Interviewer: The target is a putative toxin-antitoxin system toxin component of the PIN family, from Chloroflexota.

Target sequence: MQRVVVDTNVWVSAFLNPAGPPARVLAALDQRRFTLVASEYLLAEIAEVLTRPRVVRRYAVTPEARDIFIELLHTRAVTVPTDGSVQICRDPDDDMVIETAVRGRADMLVTRDDDLKGSSEVMEYLDAVGVAVVSVQRFLDILEL

Starting minibinder: QAAEQADLRRMVEEIRELVKEIPENLGFILRLFANWYEEEVDAGEGLEELRRRMERFKRFVERERAKAQAQ

Predicted starting complex, target first:
Amino acid sequence: MQRVVVDTNVWVSAFLNPAGPPARVLAALDQRRFTLVASEYLLAEIAEVLTRPRVVRRYAVTPEARDIFIELLHTRAVTVPTDGSVQICRDPDDDMVIETAVRGRADMLVTRDDDLKGSSEVMEYLDAVGVAVVSVQRFLDILEL
Amino acid sequence: QAAEQADLRRMVEEIRELVKEIPENLGFILRLFANWYEEEVDAGEGLEELRRRMERFKRFVERERAKAQAQ
Repeated sequence: MQRVVVDTNVWVSAFLNPAGPPARVLAALDQRRFTLVASEYLLAEIAEVLTRPRVVRRYAVTPEARDIFIELLHTRAVTVPTDGSVQICRDPDDDMVIETAVRGRADMLVTRDDDLKGSSEVMEYLDAVGVAVVSVQRFLDILEL
Repeated sequence: QAAEQADLRRMVEEIRELVKEIPENLGFILRLFANWYEEEVDAGEGLEELRRRMERFKRFVERERAKAQAQ
């Protein structure tokens, strides 16, 4: 069973657009096609994005729907501790995604691609610890979805 | 214990039927959460607490269904 960290923006997209490829990652989680690795930090970040006024207004996000989604992810995930010891990205939020992947012994990190793939230092670090960085579509192809 | 599990399984099916009338952007997530409740019912642990949580969830689903029908 592949151990997978999914970047925050992929989960946000899955919540906001049930017809898009990110929502198919959520369906795959429900079907137990992979083991989700997460941290309290990443779950909190997803919740924070879903509270932003522009997001709430544009997509009519209610507190109840948001809370249900976060609980779904939390109940399905293997949650690992983080302490902020990874500091290799310009964006600290990206550091926390990487730390979660390393501490959770993830096989893959699923992202919308350019944020992490644009840094050779990040890619070399993840390669060295055995974490493959894949796009949403590549991940779905790997699962044969 | 068996009777309570059977009762909770019926509640899961009631929830699934209600969710069919909710727009897919939310209905999709609610359907997946109903699948999770079914697994919890089958596990058979903490059924009293599970019932309370499922009753709250069902009331939320009923409110969302009513909103969808009013529009």

The structures and the effects of each mutation are inferred from computer predictions, not measured.

What does F33Y do to the binder?

Designer: F33, on the binder's second helix, rests against target I68, E71 and L72. Tyrosine there is predicted to diminish binding. No reliable bound arrangement emerges, but the added hydroxyl may be costly to bury beside the target's isoleucine and leucine. The starting design remains the parent, the best design so far, on which the next candidate is built.

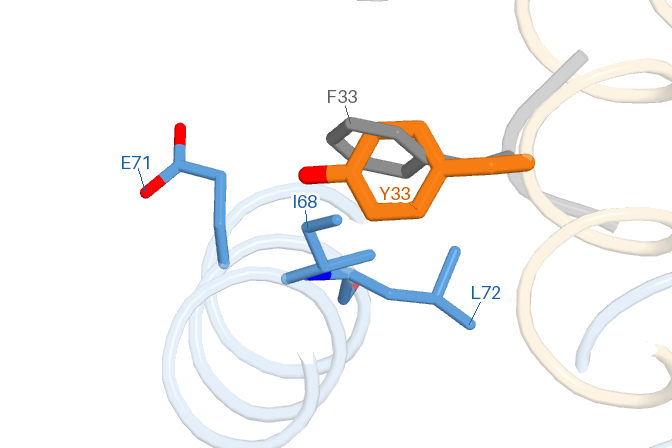
Binder F33Y beside target I68, E71 and L72, with the old side chain gray, the new one orange and target residues blue. These views use one predicted model apiece and draw its polar contacts as dashes; only those that persist from model to model count as bonds in the text.

Interviewer: What about E24W together with N35D?

Designer: Both lie on helix 2, where E24 touches target P18 and N35 hydrogen bonds to target D30. The pair underperforms the parent in silico, and its placement is uncertain. Aspartate could repel target D30, or tryptophan could be too bulky, but the two effects can't be separated.

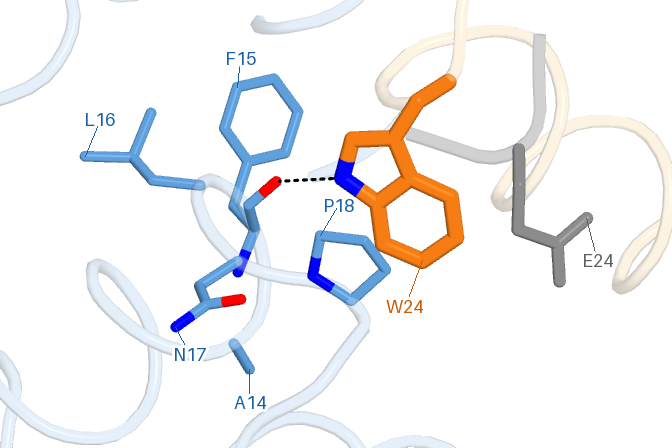
Binder E24W near target A14, F15, L16, N17 and P18.

Interviewer: And E24I alone?

Designer: This replaces the glutamate against target P18 with a branched hydrocarbon, and it is predicted to diminish binding. The new contacts are unclear. Perhaps the position suits a polar side chain that can lean on the proline while keeping its tip in water.

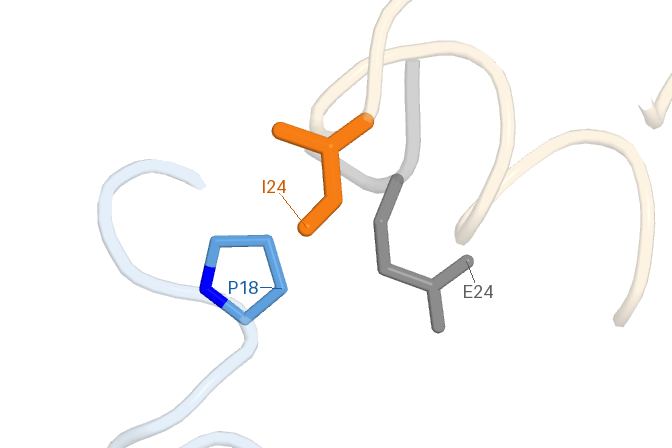
Binder E24I next to target P18.

Interviewer: How does E24A fare with F33Y?

Designer: In the parent, E24 meets target P18, and F33 meets target I68, E71 and L72. This candidate underperforms in silico, with no dependable model of the complex. Since F33Y is unfavorable by itself, the result says little about alanine.

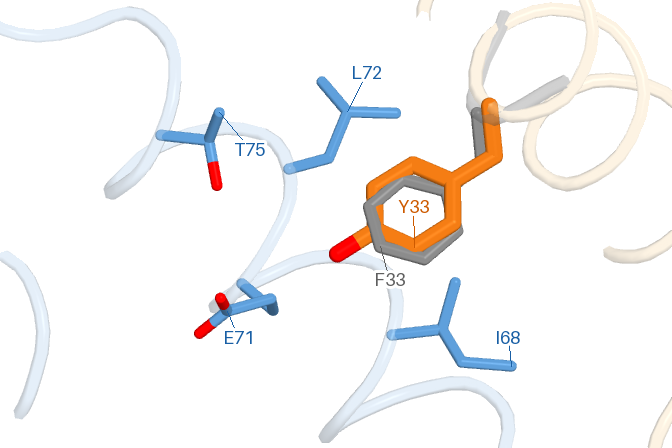
Binder F33Y with target I68, E71, L72 and T75.

Interviewer: What happens with I29N?

Designer: Binder I29, on helix 2, nestles against target F15 and F69. Asparagine is predicted to diminish binding. Where it would sit is unresolved, but a polar amide is probably a poor partner for two phenyl rings, which offer little to replace its hydrogen bonds with water.

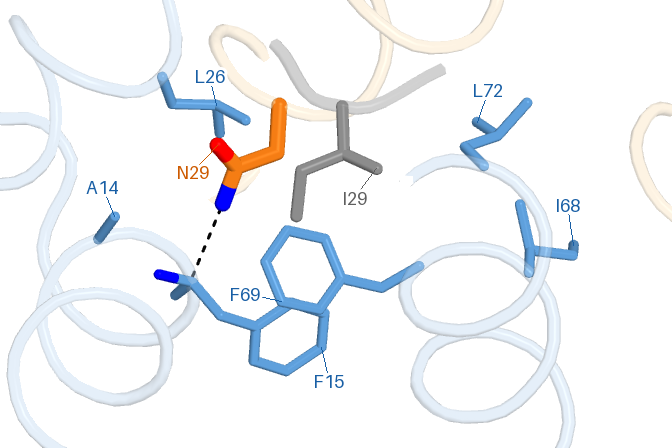
Binder I29N among target A14, F15, L26, I68, F69 and L72.

Interviewer: And N25I?

Designer: Binder N25 sits near the start of helix 2, against target P18. In silico, the isoleucine version underperforms the parent. It has no trustworthy contacts to interpret, though losing a polar group or adding a branch close to the backbone could matter.

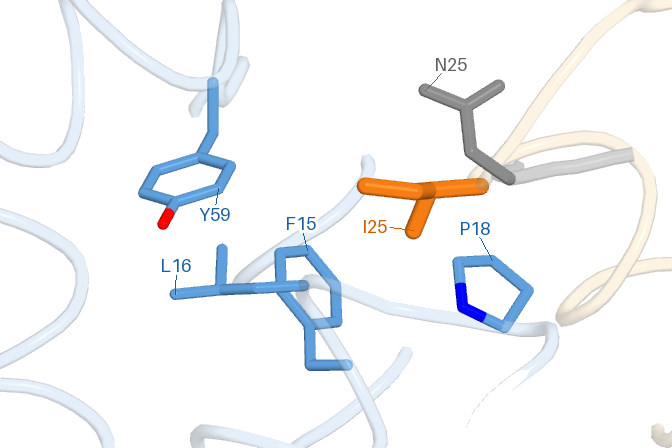
Binder N25I near target F15, L16, P18 and Y59.

Interviewer: What comes of combining L26Q and F28M?

Designer: On helix 2, the binder's L26 touches target A65, while F28 spans target P18, A23, L26 and A27. The combination is predicted to diminish binding, and the binder's position is left in doubt. One mutation makes a nonpolar contact polar and the other removes a broad ring, so either might be responsible.

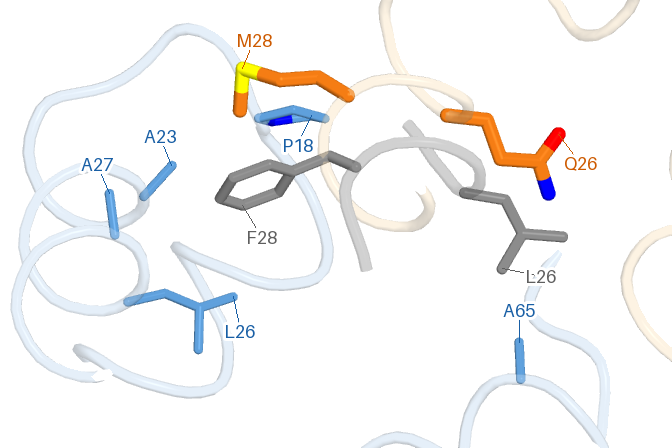
Binder F28M and L26Q with target P18, A23, L26, A27 and A65.

Interviewer: What does I29L do?

Designer: It exchanges the isoleucine against target F15 and F69 for its isomer, and it underperforms in silico. No clear binding geometry results. With both asparagine and leucine disfavored, I infer that this spot depends on shape as well as hydrophobicity.

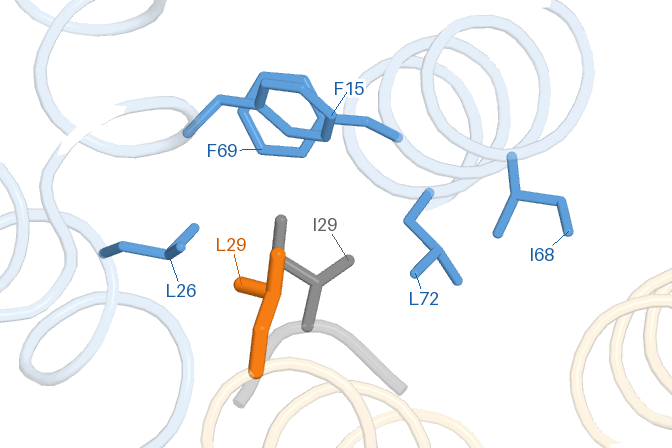
Binder I29L among target F15, L26, I68, F69 and L72.

Interviewer: How about L32A with F33L?

Designer: Binder L32, also on helix 2, contacts target L26, D30 and L72, and its neighbor F33 contacts target I68, E71 and L72. Shrinking both is predicted to diminish binding. The modelled complex is unreliable, but the pair may leave target L72 poorly covered. Neither mutation can be blamed individually.

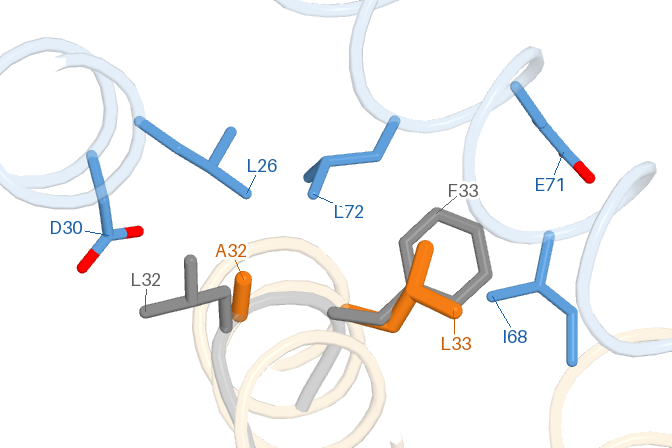
Binder L32A and F33L, overlaid on the parent's pose, with target L26, D30, I68, E71 and L72.

Interviewer: And N25E with N35S?

Designer: Binder N25 touches target P18, and N35 makes the hydrogen bond to target D30. This candidate underperforms in silico, so the starting design is still the parent. Its contacts can't be read with confidence. Serine may be too short to reach D30, or a negative charge may be unwelcome at binder position 25.

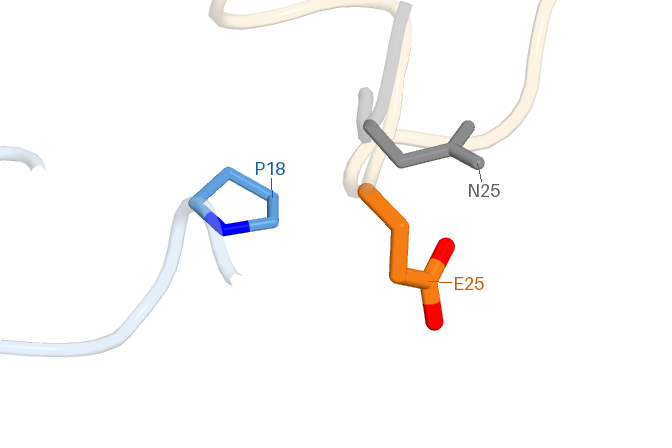
Binder N25E beside target P18.

Interviewer: What happens with F33M?

Designer: Methionine replaces the ring lying against target I68, E71 and L72. It is predicted to boost binding greatly, and this candidate becomes the parent. M33 touches the same three residues, so the list of partners doesn't explain the gain. A flexible, unbranched chain plausibly fits this stretch of target helix better than the rigid ring of phenylalanine or tyrosine. Leucine appears only alongside L32A, so it offers no clean comparison.

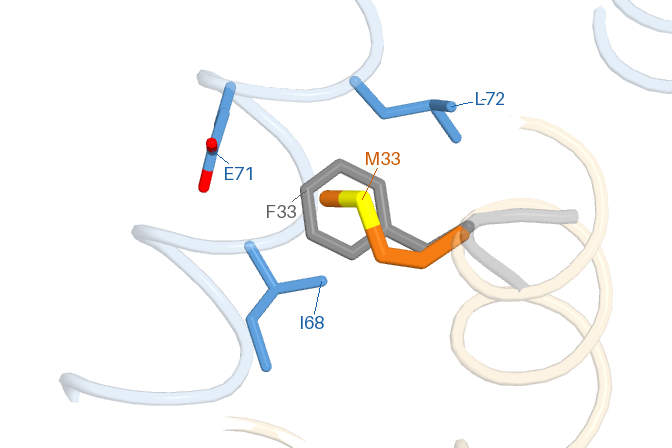
Binder F33M against target I68, E71 and L72.

Interviewer: What does W36Y do on that parent?

Designer: W36, further along helix 2, lies against target T75 and R76. The tyrosine candidate outperforms the parent in silico, so W36Y is carried forward with F33M. Y36 keeps the contact with T75 and gives up the one with R76. The smaller ring may be easier to accommodate, though the contacts alone don't show why.

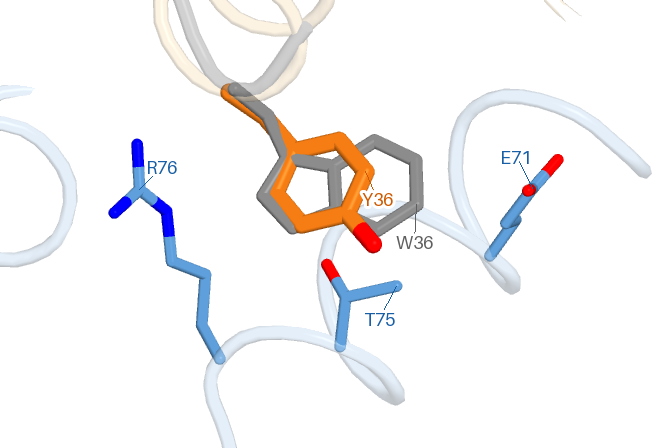
Binder W36Y near target E71, T75 and R76.

Interviewer: And N25Q?

Designer: This lengthens the amide side chain touching target P18 by one carbon. It is predicted to diminish binding sharply, and the parent stays. Q25 now rests on target F15 instead, and binder F28 also loses its contact with P18. The longer side chain seems, in this setting, to unsettle the packing around the proline.

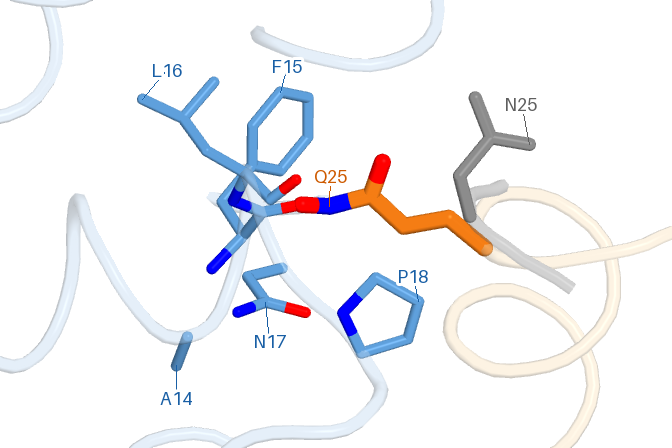
Binder N25Q with target A14, F15, L16, N17 and P18.

Interviewer: What about I22L together with N25Q?

Designer: Binder I22 lies in the loop before helix 2 and has no consistent contact with the target, while N25 touches target P18. Together the mutations outperform the parent in silico, and both are kept. Q25 hydrogen bonds to the backbone of target F15 and lies against L16 and P18, while binder L22 still has no lasting target contact.

Because N25Q alone does so poorly on the same parent, I22L makes the difference. It may adjust the loop so that glutamine can reach the backbone. Whether I22L would help on its own is unknown.

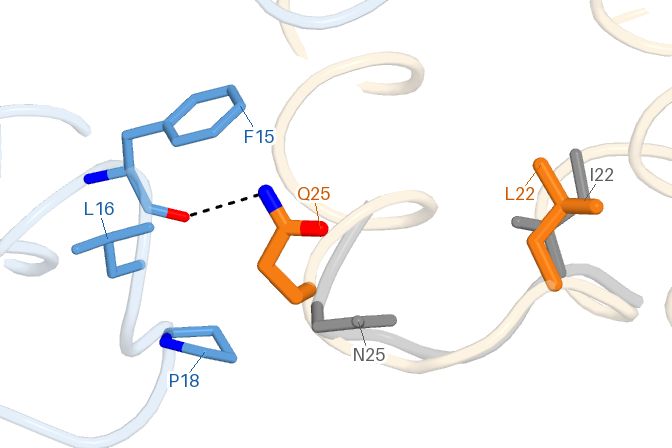
Binder N25Q and I22L with target F15, L16 and P18.

Interviewer: How do Q25E and F28Y fare together?

Designer: Binder Q25 has that hydrogen bond to target F15 and its contacts with L16 and P18, and F28 touches target P18, A23 and L26. The candidate underperforms by a wide margin in silico and is dropped. E25 only grazes P18, whereas Y28 keeps the ring's contacts and adds a hydrogen bond to the backbone of target A14. Glutamate lacks glutamine's ability to donate a hydrogen bond, which is a likely cause, but the tyrosine may carry a cost too.

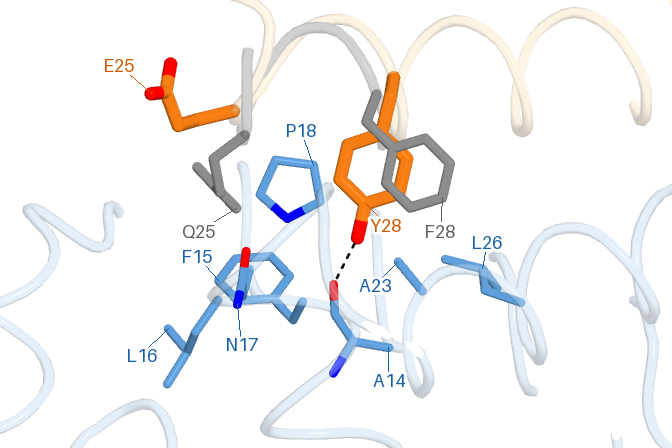
Binder F28Y and Q25E with target A14, F15, L16, P18, A23 and L26.

Interviewer: What does L32F do?

Designer: Binder L32 sits among target L26, D30 and L72. Phenylalanine is predicted to diminish binding, so leucine stays. F32 retains those partners and also reaches target A27, so no lost contact accounts for the result. The ring may crowd a space that leucine already fills well.

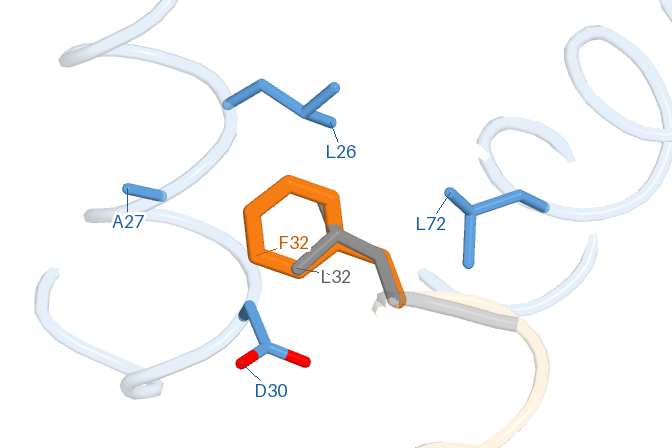
Binder L32F among target L26, A27, D30 and L72.

Interviewer: Which design comes out best overall?

Designer: The one carrying I22L, N25Q, F33M and W36Y. It far outperforms the starting design in silico, and its interface is predicted with confidence.

Final sequence: QAAEQADLRRMVEEIRELVKELPEQLGFILRLMANYYEEEVDAGEGLEELRRRMERFKRFVERERAKAQAQ

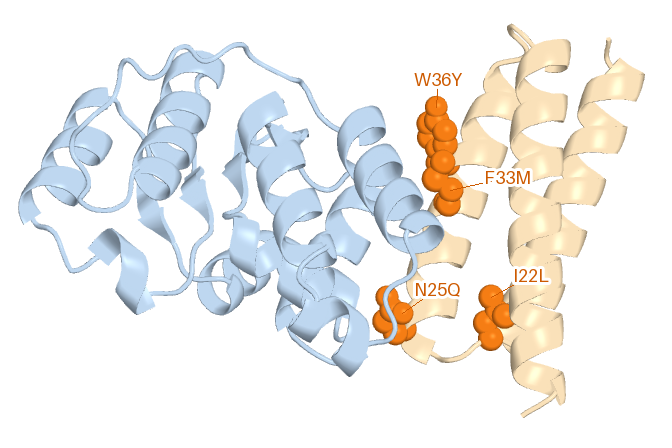
The final complex, with the target pale blue, the binder pale orange and side chains that differ from the start as orange spheres.

Interviewer: So what does this target want from a binder?

Designer: The predictions favor a helix with a closely fitted nonpolar face. Binder F28 covers target P18, A23 and L26, I29 meets target F15 and F69, and L32 reaches target L26 and L72. Flexible methionine at binder position 33, against target I68, E71 and L72, gives the largest predicted gain, and tyrosine is preferred to tryptophan at 36, beside target T75. Binder L30, with F57 and F60 from helix 3, also surrounds target I68.

Polar contacts border that face. At binder position 25, glutamine bonding to the target F15 backbone is favored, but only with leucine at 22. Binder E24 leans on target P18, and N35 hydrogen bonds to target D30. Modelled salt bridges join binder E39 to target R32 and R76, and binder R53 to target E71, though no candidate tests them.

On the binder, the predictions argue against asparagine or leucine at 29, aromatic rings at 32 or 33, and isoleucine at 24 or 25. Acidic residues at 25 or 35 also look unfavorable, although that evidence comes only from paired mutations. Overall, they favor side chains that match the local shape over ones that simply touch more of the target.